Tuning a minibinder against a YhgA-like protein, one substitution at a time

The target was a putative transposase from Lachnospiraceae, a YhgA-like domain-containing protein, and this sequence may be just one domain of it: MNIIIRIFLYLAHTWNEYIESTKQNRYGSKKLVVPRPELYVIYVGDRKTRPEWIRLSEEFFEGNQDFIQINVKVLYGEGKDDIISQYVDFTKVYNEQVKLHGKTREAVLETIRICKDRNVLSEYLSGREKEVINIMMGLFDQEKAVEQFGNEKKEEGRTEGRAEGRLEGKKEAAINMKAEGLSEGMIAKILDVGLSIVQEWISGTAVVR

The starting design was a 66-residue minibinder: MNELIKEVILEYIIPAPLFLDDDDDDDDLRLFFTIKSPDYFMHVYVYKDKDDGDTYIVILLLLLPQ

Predicted structure:
């Protein structure tokens, strides 16, 4: 599974950013300080094979761990009332509704209705229905903007167009999420952008009172 | 399972159902959100494996030194 290679690369990138953001001297004699990682994956699928761990040595090096190892814990739903099991059921309903209606408000509304009827995340959905709808519609808008911007940049290069499209998609999503009533702090967390960047995006498009 | 992870699932699980993107020219994990606190930060990604068709939610939890 290539997922563990990507996790490793992202961990290295995250440590590099941490060293920079904490203003540590990489070239000094002082031992660097980095946060300790815990690596998890939540399995959202129907396979009956249930490994508890994904290990770099087993996936790529025929079990040789003499020089490097990364261990990723696999999390599974453990029963009908378990939150992971309920999330898996929610995603299955969502996937079915998107197949029927496309990525639309109708698909979101039907997913919530069906899940509430089946007692899947029903307490959560009953308390946050409008918030869930707004967030999911914002994410649809971000994805659509990425596709549109990427297509406009085909002639300049696929990678450059995707990078620019992802940023533009985040901006459009932030504007829509704010219009739907999400806080700037929540928007920043969801889109993984700095709060000041979110504030700049929002102040350029709307008067906030 | 870590109680922190369960709380993250409950607080953010519904915003993450966007796993059905068929366009996979991007080789990177799709970052979904980041949680930051004084004691840790957490990156949450979505990954769809094209070979088995399954979706994975990837959690990179980073525990800050005390």
């Amino acid at each position: 599974m290539n997922i563990i290679i990507r996790i490793f690369l992202y961990l290295a990138h995250t440590w590099n950013e941490y060293i920079e953001s904490t203003k540590q001297n990489r070239y000094g004699s002082k031992k660097l300080v980095v946060p300790r990682p815990e690596l998890y994956v939540i399995y959202v699928g129907d396979r009956k094979t249930r490994p508890e761990w994904i290990r770099l040595s087993e996936e790529f090096f025929e079990g040789n761990q003499d020089f490097i190892q990364i261990n990723v814990k696999v999390l599974y739903g453990e029963g009908k009332d378990d939150i992971i099991s309920q999330y898996v059921d929610f995603t299955k309903v969502y996937n079915e509704q998107v197949k029927l209606h496309g990525k639309t408000r109708e698909a979101v509304l039907e997913t919530i209705r069906i899940c509430k009827d089946r007692n899947v995340l029903s307490e959560y959905l009953s308390g946050r229905e409008k918030e869930v709808i707004n967030i999911m519609m914002g994410l649809f808008d971000q994805e659509k903007a990425v596709e549109q911007f990427g297509n406009e940049k085909k002639e300049e290069g696929r990678t450059e167009g995707r990078a620019e499209g992802r940023l533009e998609g985040k901006k459009e999503a932030a504007i829509n999420m704010k219009a739907e009533g999400l806080s700037e702090g929540m928007i920043a967390k969801i889109l993984d952008v700095g709060l000041s960047i979110v504030q700049e995006w929002i102040s350029g498009t709307a008067v906030v009172r | 399972m870590n109680e922190l992870i369960k709380e993250v699932i409950l607080e953010y699980i519904i915003p993450a159902p966007l796993f059905l993107d068929d366009d996979d020219d991007d080789d990177d994990l799709r970052l979904f959100f980041t949680i930051k606190s004084p004691d840790y930060f957490m990156h949450v990604y979505v990954y769809k494996d094209k070979d088995d068709g399954d979706t994975y939610i990837v959690i990179l939890l980073l525990l800050l030194p005390q």

The site combined an exposed strand with the surrounding helices. The binder's third strand paired with the target's backbone from Arg36 to Val44, while its helix lay against target Ile42, Ile83 and Tyr87. A long binder loop crossed a greasy patch around target Phe90 and Tyr94, then reached target Arg6 and Tyr10.

All structures and effects on binding here were computed, based on a prediction model's assessment of the interface, and none was measured. Each trial made one substitution in the best design so far, called the reference.

Trial 1 made p.Leu29Asp in the long loop, and the predicted effect was neutral. Leucine had rested against target Arg6, Ile7 and Tyr10. Aspartate gave up Ile7 but formed a salt bridge with Arg6 and hydrogen-bonded to Tyr10. The polar gain may have offset the hydrophobic loss, and leucine stayed.

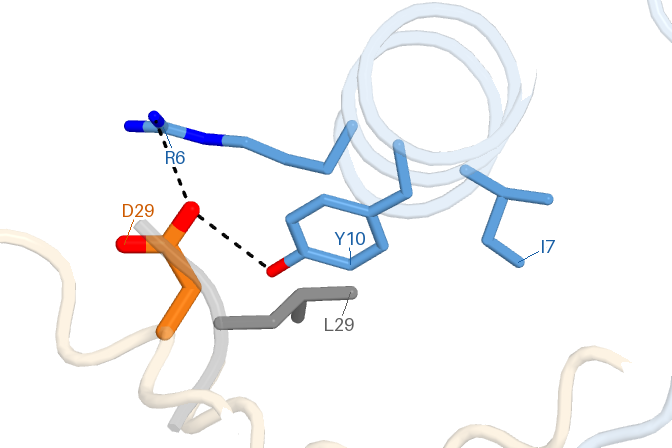
Binder p.Leu29Asp beside target Arg6, Ile7 and Tyr10, with the old side chain gray, the new one orange and target residues blue. The close-ups each come from a single predicted structure, whose polar contacts are dashed; the description keeps to bonds found in a majority of the models.

Trial 2 put p.Leu63Lys at the end of the third strand. This design was more likely to bind, by the model. Leucine had lain against two charged target residues, Arg36 and Glu38. Lysine kept the backbone hydrogen bond to Arg36 and added a salt bridge with Glu38, which apparently outweighed having Arg36's positive charge nearby. This became the reference.

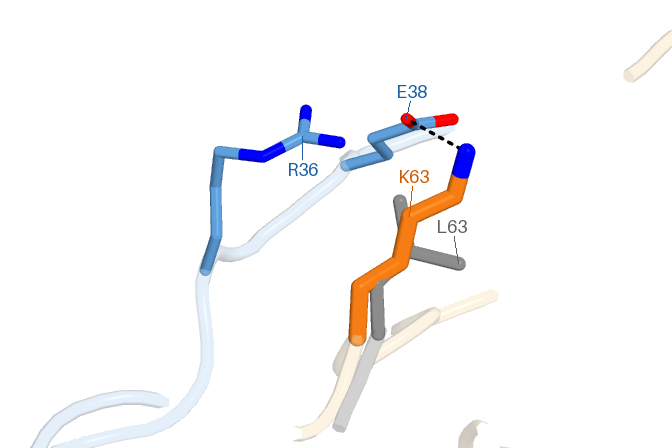
Binder p.Leu63Lys with target Arg36 and Glu38.

In trial 3, p.Ile13Ala in the helix left predicted binding about the same. Isoleucine had leaned on target Tyr87, whereas alanine met target Tyr124. Binder Ile9 and Ile14 picked up contacts with Tyr87, so the neighbors may have compensated for the smaller side chain. The reference was unchanged.

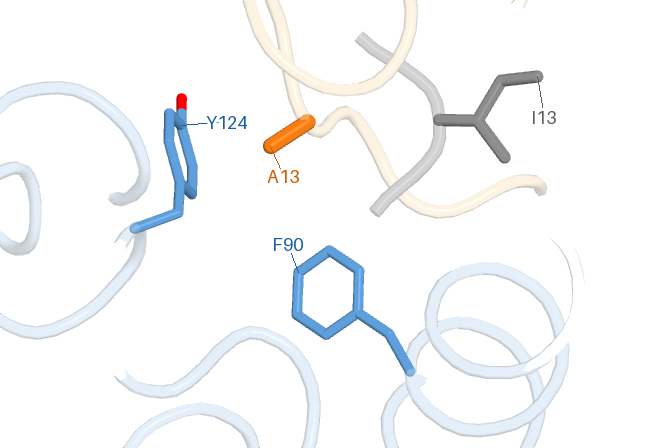
Binder p.Ile13Ala near target Phe90 and Tyr124, with the old binder laid onto the new pose.

Trial 4 tested p.Val58Phe in the third strand, with a negative predicted effect. Phenylalanine kept valine's contacts with target Ile3, Ile7 and Val41 and also reached target Val72. However, binder Asp27 lost its hydrogen bond to target Arg6, and binder Asp28 let go of target Tyr10. The larger ring may have displaced that loop, and valine was retained.

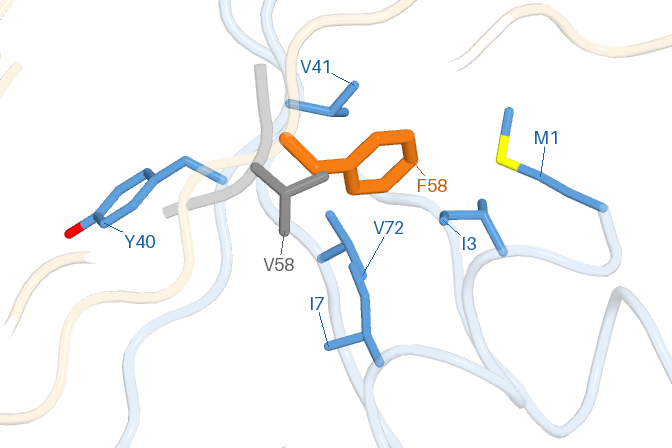
Binder p.Val58Phe among target Ile3, Ile7, Val41 and Val72.

Trial 5 introduced p.Pro65Tyr near the C terminus, making the design less likely to bind, by the model. Proline had touched target Val33, while tyrosine lay against target Arg36 instead. A compact, rigid residue may suit this short tail better, so far as one substitution can tell. Proline stayed.

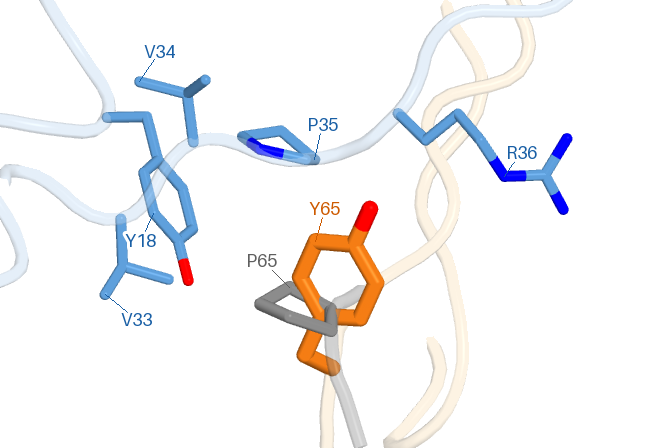
Binder p.Pro65Tyr near target Val33, Pro35 and Arg36.

For trial 6, p.Asp28Ser in the long loop, the predicted effect was negative. Aspartate had nestled against target Arg6 and Tyr10 and hydrogen-bonded to the tyrosine. Serine made no lasting contact, and binder Leu29 also lost its backbone hydrogen bond to Tyr10. A carboxylate beside the arginine probably helped anchor the loop, and it was kept.

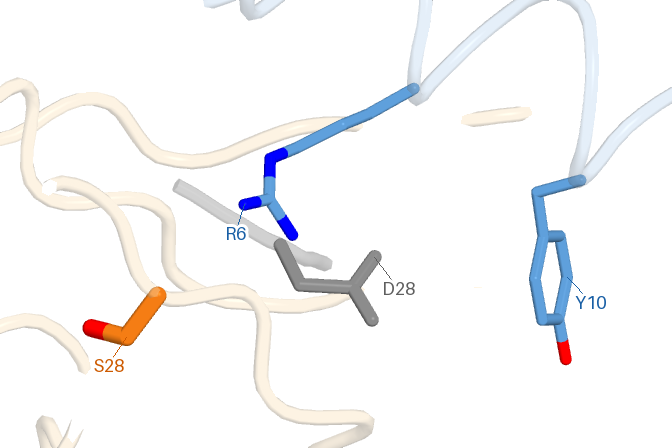
Binder p.Asp28Ser with target Arg6 and Tyr10.

Trial 7 returned to the neighboring position with p.Leu29Phe. By the model, the result was less likely to bind. Phenylalanine still touched target Arg6 and Tyr10, but the backbone hydrogen bonds from binder position 29 to Tyr10 and from binder Asp27 to Arg6 disappeared. Since aspartate had been tolerated, the trouble was plausibly the ring's bulk. Leucine remained.

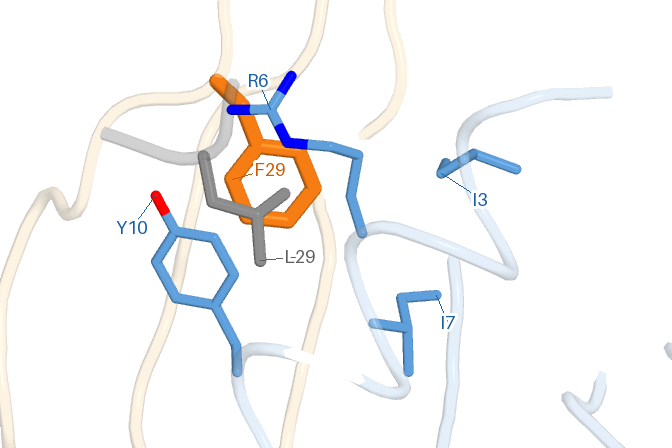
Binder p.Leu29Phe beside target Ile3, Arg6, Ile7 and Tyr10.

Trial 8 changed the N terminus with p.Met1Ile, and the predicted effect was negative. Methionine had only grazed target Glu38 and Tyr40, and isoleucine found no stable partner. So small a contact change did little to explain the result. Methionine was kept.

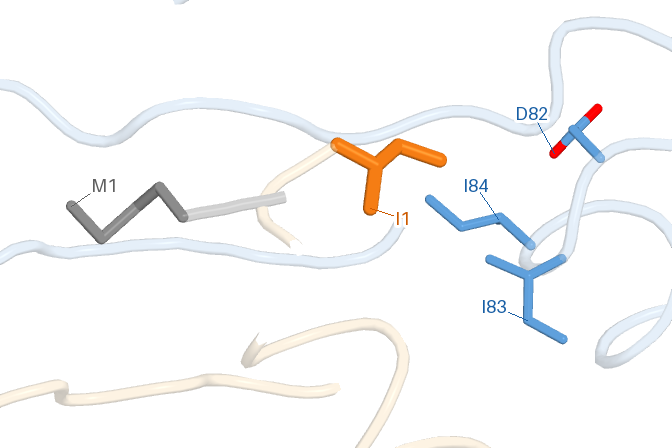
Binder p.Met1Ile with target Asp82, Ile83 and Ile84, the old binder laid onto the new pose.

In trial 9, p.Lys6Leu in the helix gave a design less likely to bind, by the model. Both side chains rested on target Ile83, and no contact was lost, so the contacts offered no explanation. Target Asp82 lay nearby and may have favored a positive charge. Lysine stayed.

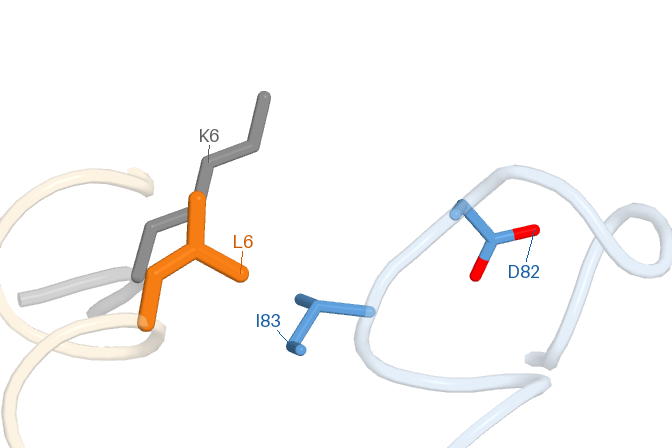
Binder p.Lys6Leu near target Asp82 and Ile83.

Trial 10 made p.Ile57Leu in the third strand, with little predicted effect either way. Leucine preserved the backbone pairing with target Ile42 and the side-chain contacts with target Ile42 and Tyr87. Either isomer seemed able to fill this hydrophobic spot, and the reference kept isoleucine.

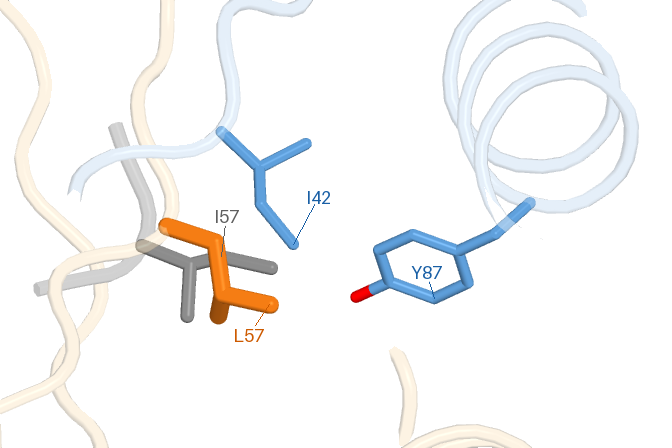
Binder p.Ile57Leu against target Ile42 and Tyr87.

Trial 11 reversed a charge in the first strand with p.Arg30Glu, and the predicted effect was positive. Neither side chain held a steady contact with the target. In the starting design, though, this arginine had sat close to target Arg162, so relief of repulsion was a plausible cause. The long loop also shifted: binder Leu18 gained a backbone hydrogen bond to target Asn95, binder Phe19 traded target Thr91 for Val98, and binder Leu20 took up Thr91. This design, carrying both Lys63 and Glu30, became the reference.

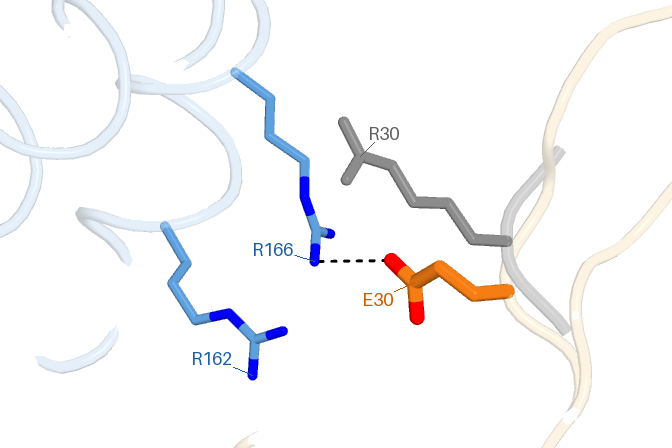
Binder p.Arg30Glu with target Arg162 and Arg166.

In trial 12, p.Ile59Val in the third strand made the design far less likely to bind, by the model. Isoleucine had spanned target Tyr40 and Ile42. Valine kept Tyr40 and the backbone pairing but no longer reached Ile42, and binder Ile9 and Ile14 came away from target Ile83. Removing one carbon may have loosened a core shared by the binder's strand and helix. Isoleucine was retained.

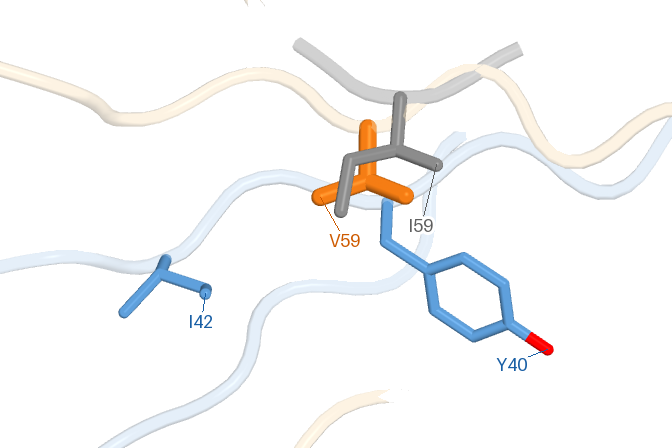
Binder p.Ile59Val against target Tyr40 and Ile42.

Trial 13 placed p.Pro15Lys just after the helix, with a negative predicted effect. Proline had sat on target Ile135, whereas lysine reached target Ile190 and hydrogen-bonded to its backbone. Meanwhile the salt bridge from binder Glu11 to target Arg128 broke, and binder Ile14 left target Ile83 and Leu121. Proline's rigidity may have kept those neighbors in position, and it stayed.

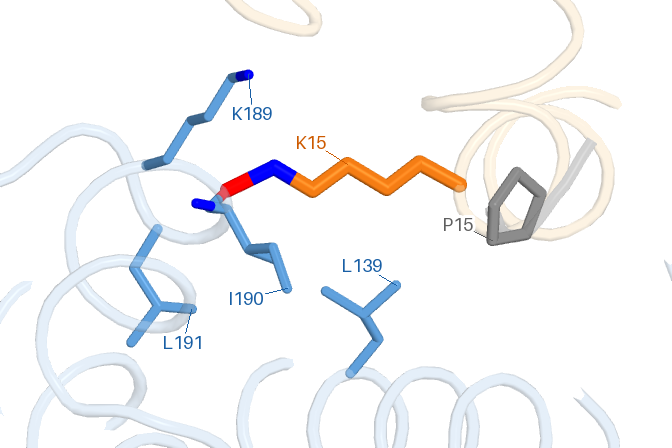
Binder p.Pro15Lys near target Leu139, Lys189 and Ile190, with the old binder laid onto the new pose.

Trial 14 revisited the third strand with p.Val58Ile, which was less likely to bind, by the model. Both residues touched target Ile3 and Ile7, but farther off, binder Pro17 lost target Phe90 and binder Leu18 lost its bond to target Asn95. Together with the phenylalanine result, this suggested little room for anything larger than valine, which was kept.

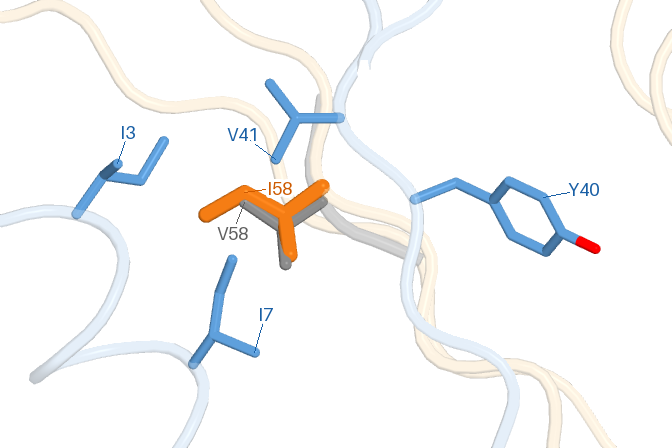
Binder p.Val58Ile among target Ile3, Ile7, Tyr40 and Val41.

The predicted effect of trial 15, p.Met1Gln, was negative. Methionine had no steady partner in this reference, while the glutamine variant made backbone hydrogen bonds to target Glu38 and Tyr40. Yet binder Glu11 lost its salt bridge to target Arg128, and binder Ile14 slipped off target Ile83 and Leu121. Why both replacements at this loose end fared worse remained unclear, and methionine stayed.

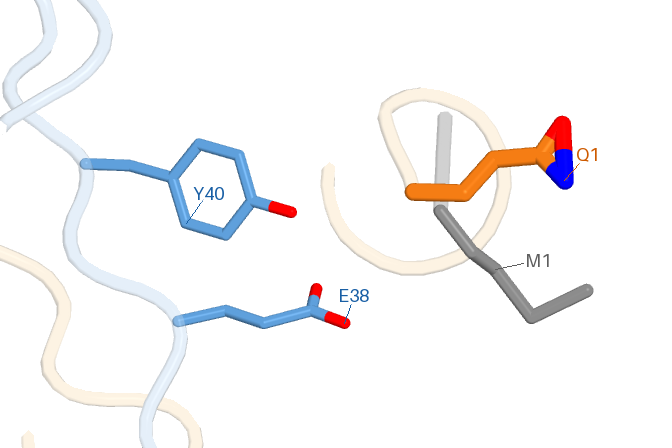
Binder p.Met1Gln with target Glu38 and Tyr40.

Trial 16 shortened a long-loop side chain with p.Leu20Val, leaving the design less likely to bind, by the model. Leucine had covered target Thr91 and Asn95, with a backbone hydrogen bond to the latter. Valine merely brushed Asn95, and binder Leu18 and Phe19 lost their holds on target Asn95 and Val98. Leucine's reach probably helped seat this stretch, and it was retained.

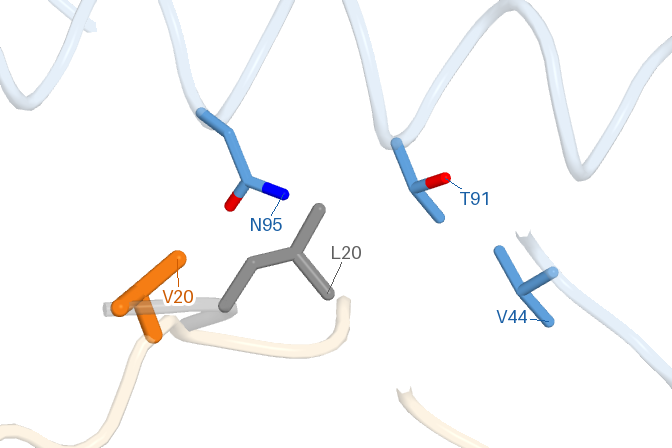
Binder p.Leu20Val near target Val44, Thr91 and Asn95.

The best design overall came from trial 11 and combined p.Leu63Lys with p.Arg30Glu. Its interface was confidently predicted, and by the model it was far more likely to bind than the starting design: MNELIKEVILEYIIPAPLFLDDDDDDDDLELFFTIKSPDYFMHVYVYKDKDDGDTYIVILLLKLPQ

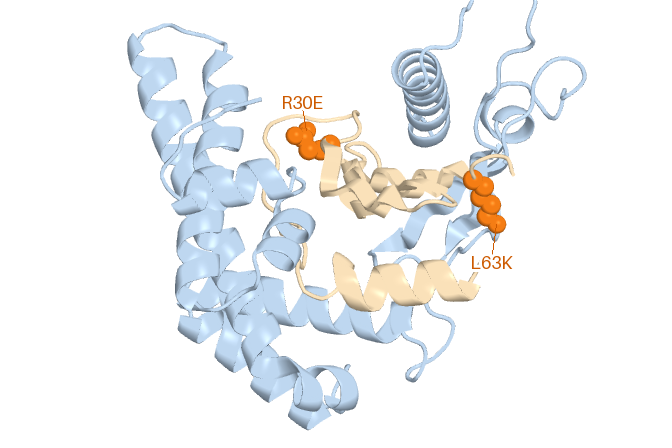
The whole final complex, with the target pale blue, the binder pale orange and the side chains that differ from the start as orange spheres.

For this target, the predictions favored a strand paired along target Arg36 to Val44, with closely fitted hydrophobic side chains. In the binder, that meant isoleucine at 59 to reach target Ile42, valine at 58 against target Ile3 and Ile7, and isoleucine or leucine at 57. The long loop did best with Pro15 on target Ile135, Leu20 across target Thr91 and Asn95, and Asp28 beside target Arg6 and Tyr10, followed by leucine or aspartate at 29.

Around that core, the predictions favored complementary charges: binder Lys63 facing target Glu38, and binder Glu30 near target Arg162. They also favored keeping binder Met1, Lys6 and Pro65, for less certain reasons. The changes to avoid were shortening binder positions 20 or 59, enlarging 58, putting an aromatic ring at 29 or 65, and replacing Asp28 with serine. A new contact was seldom enough when established ones nearby were lost.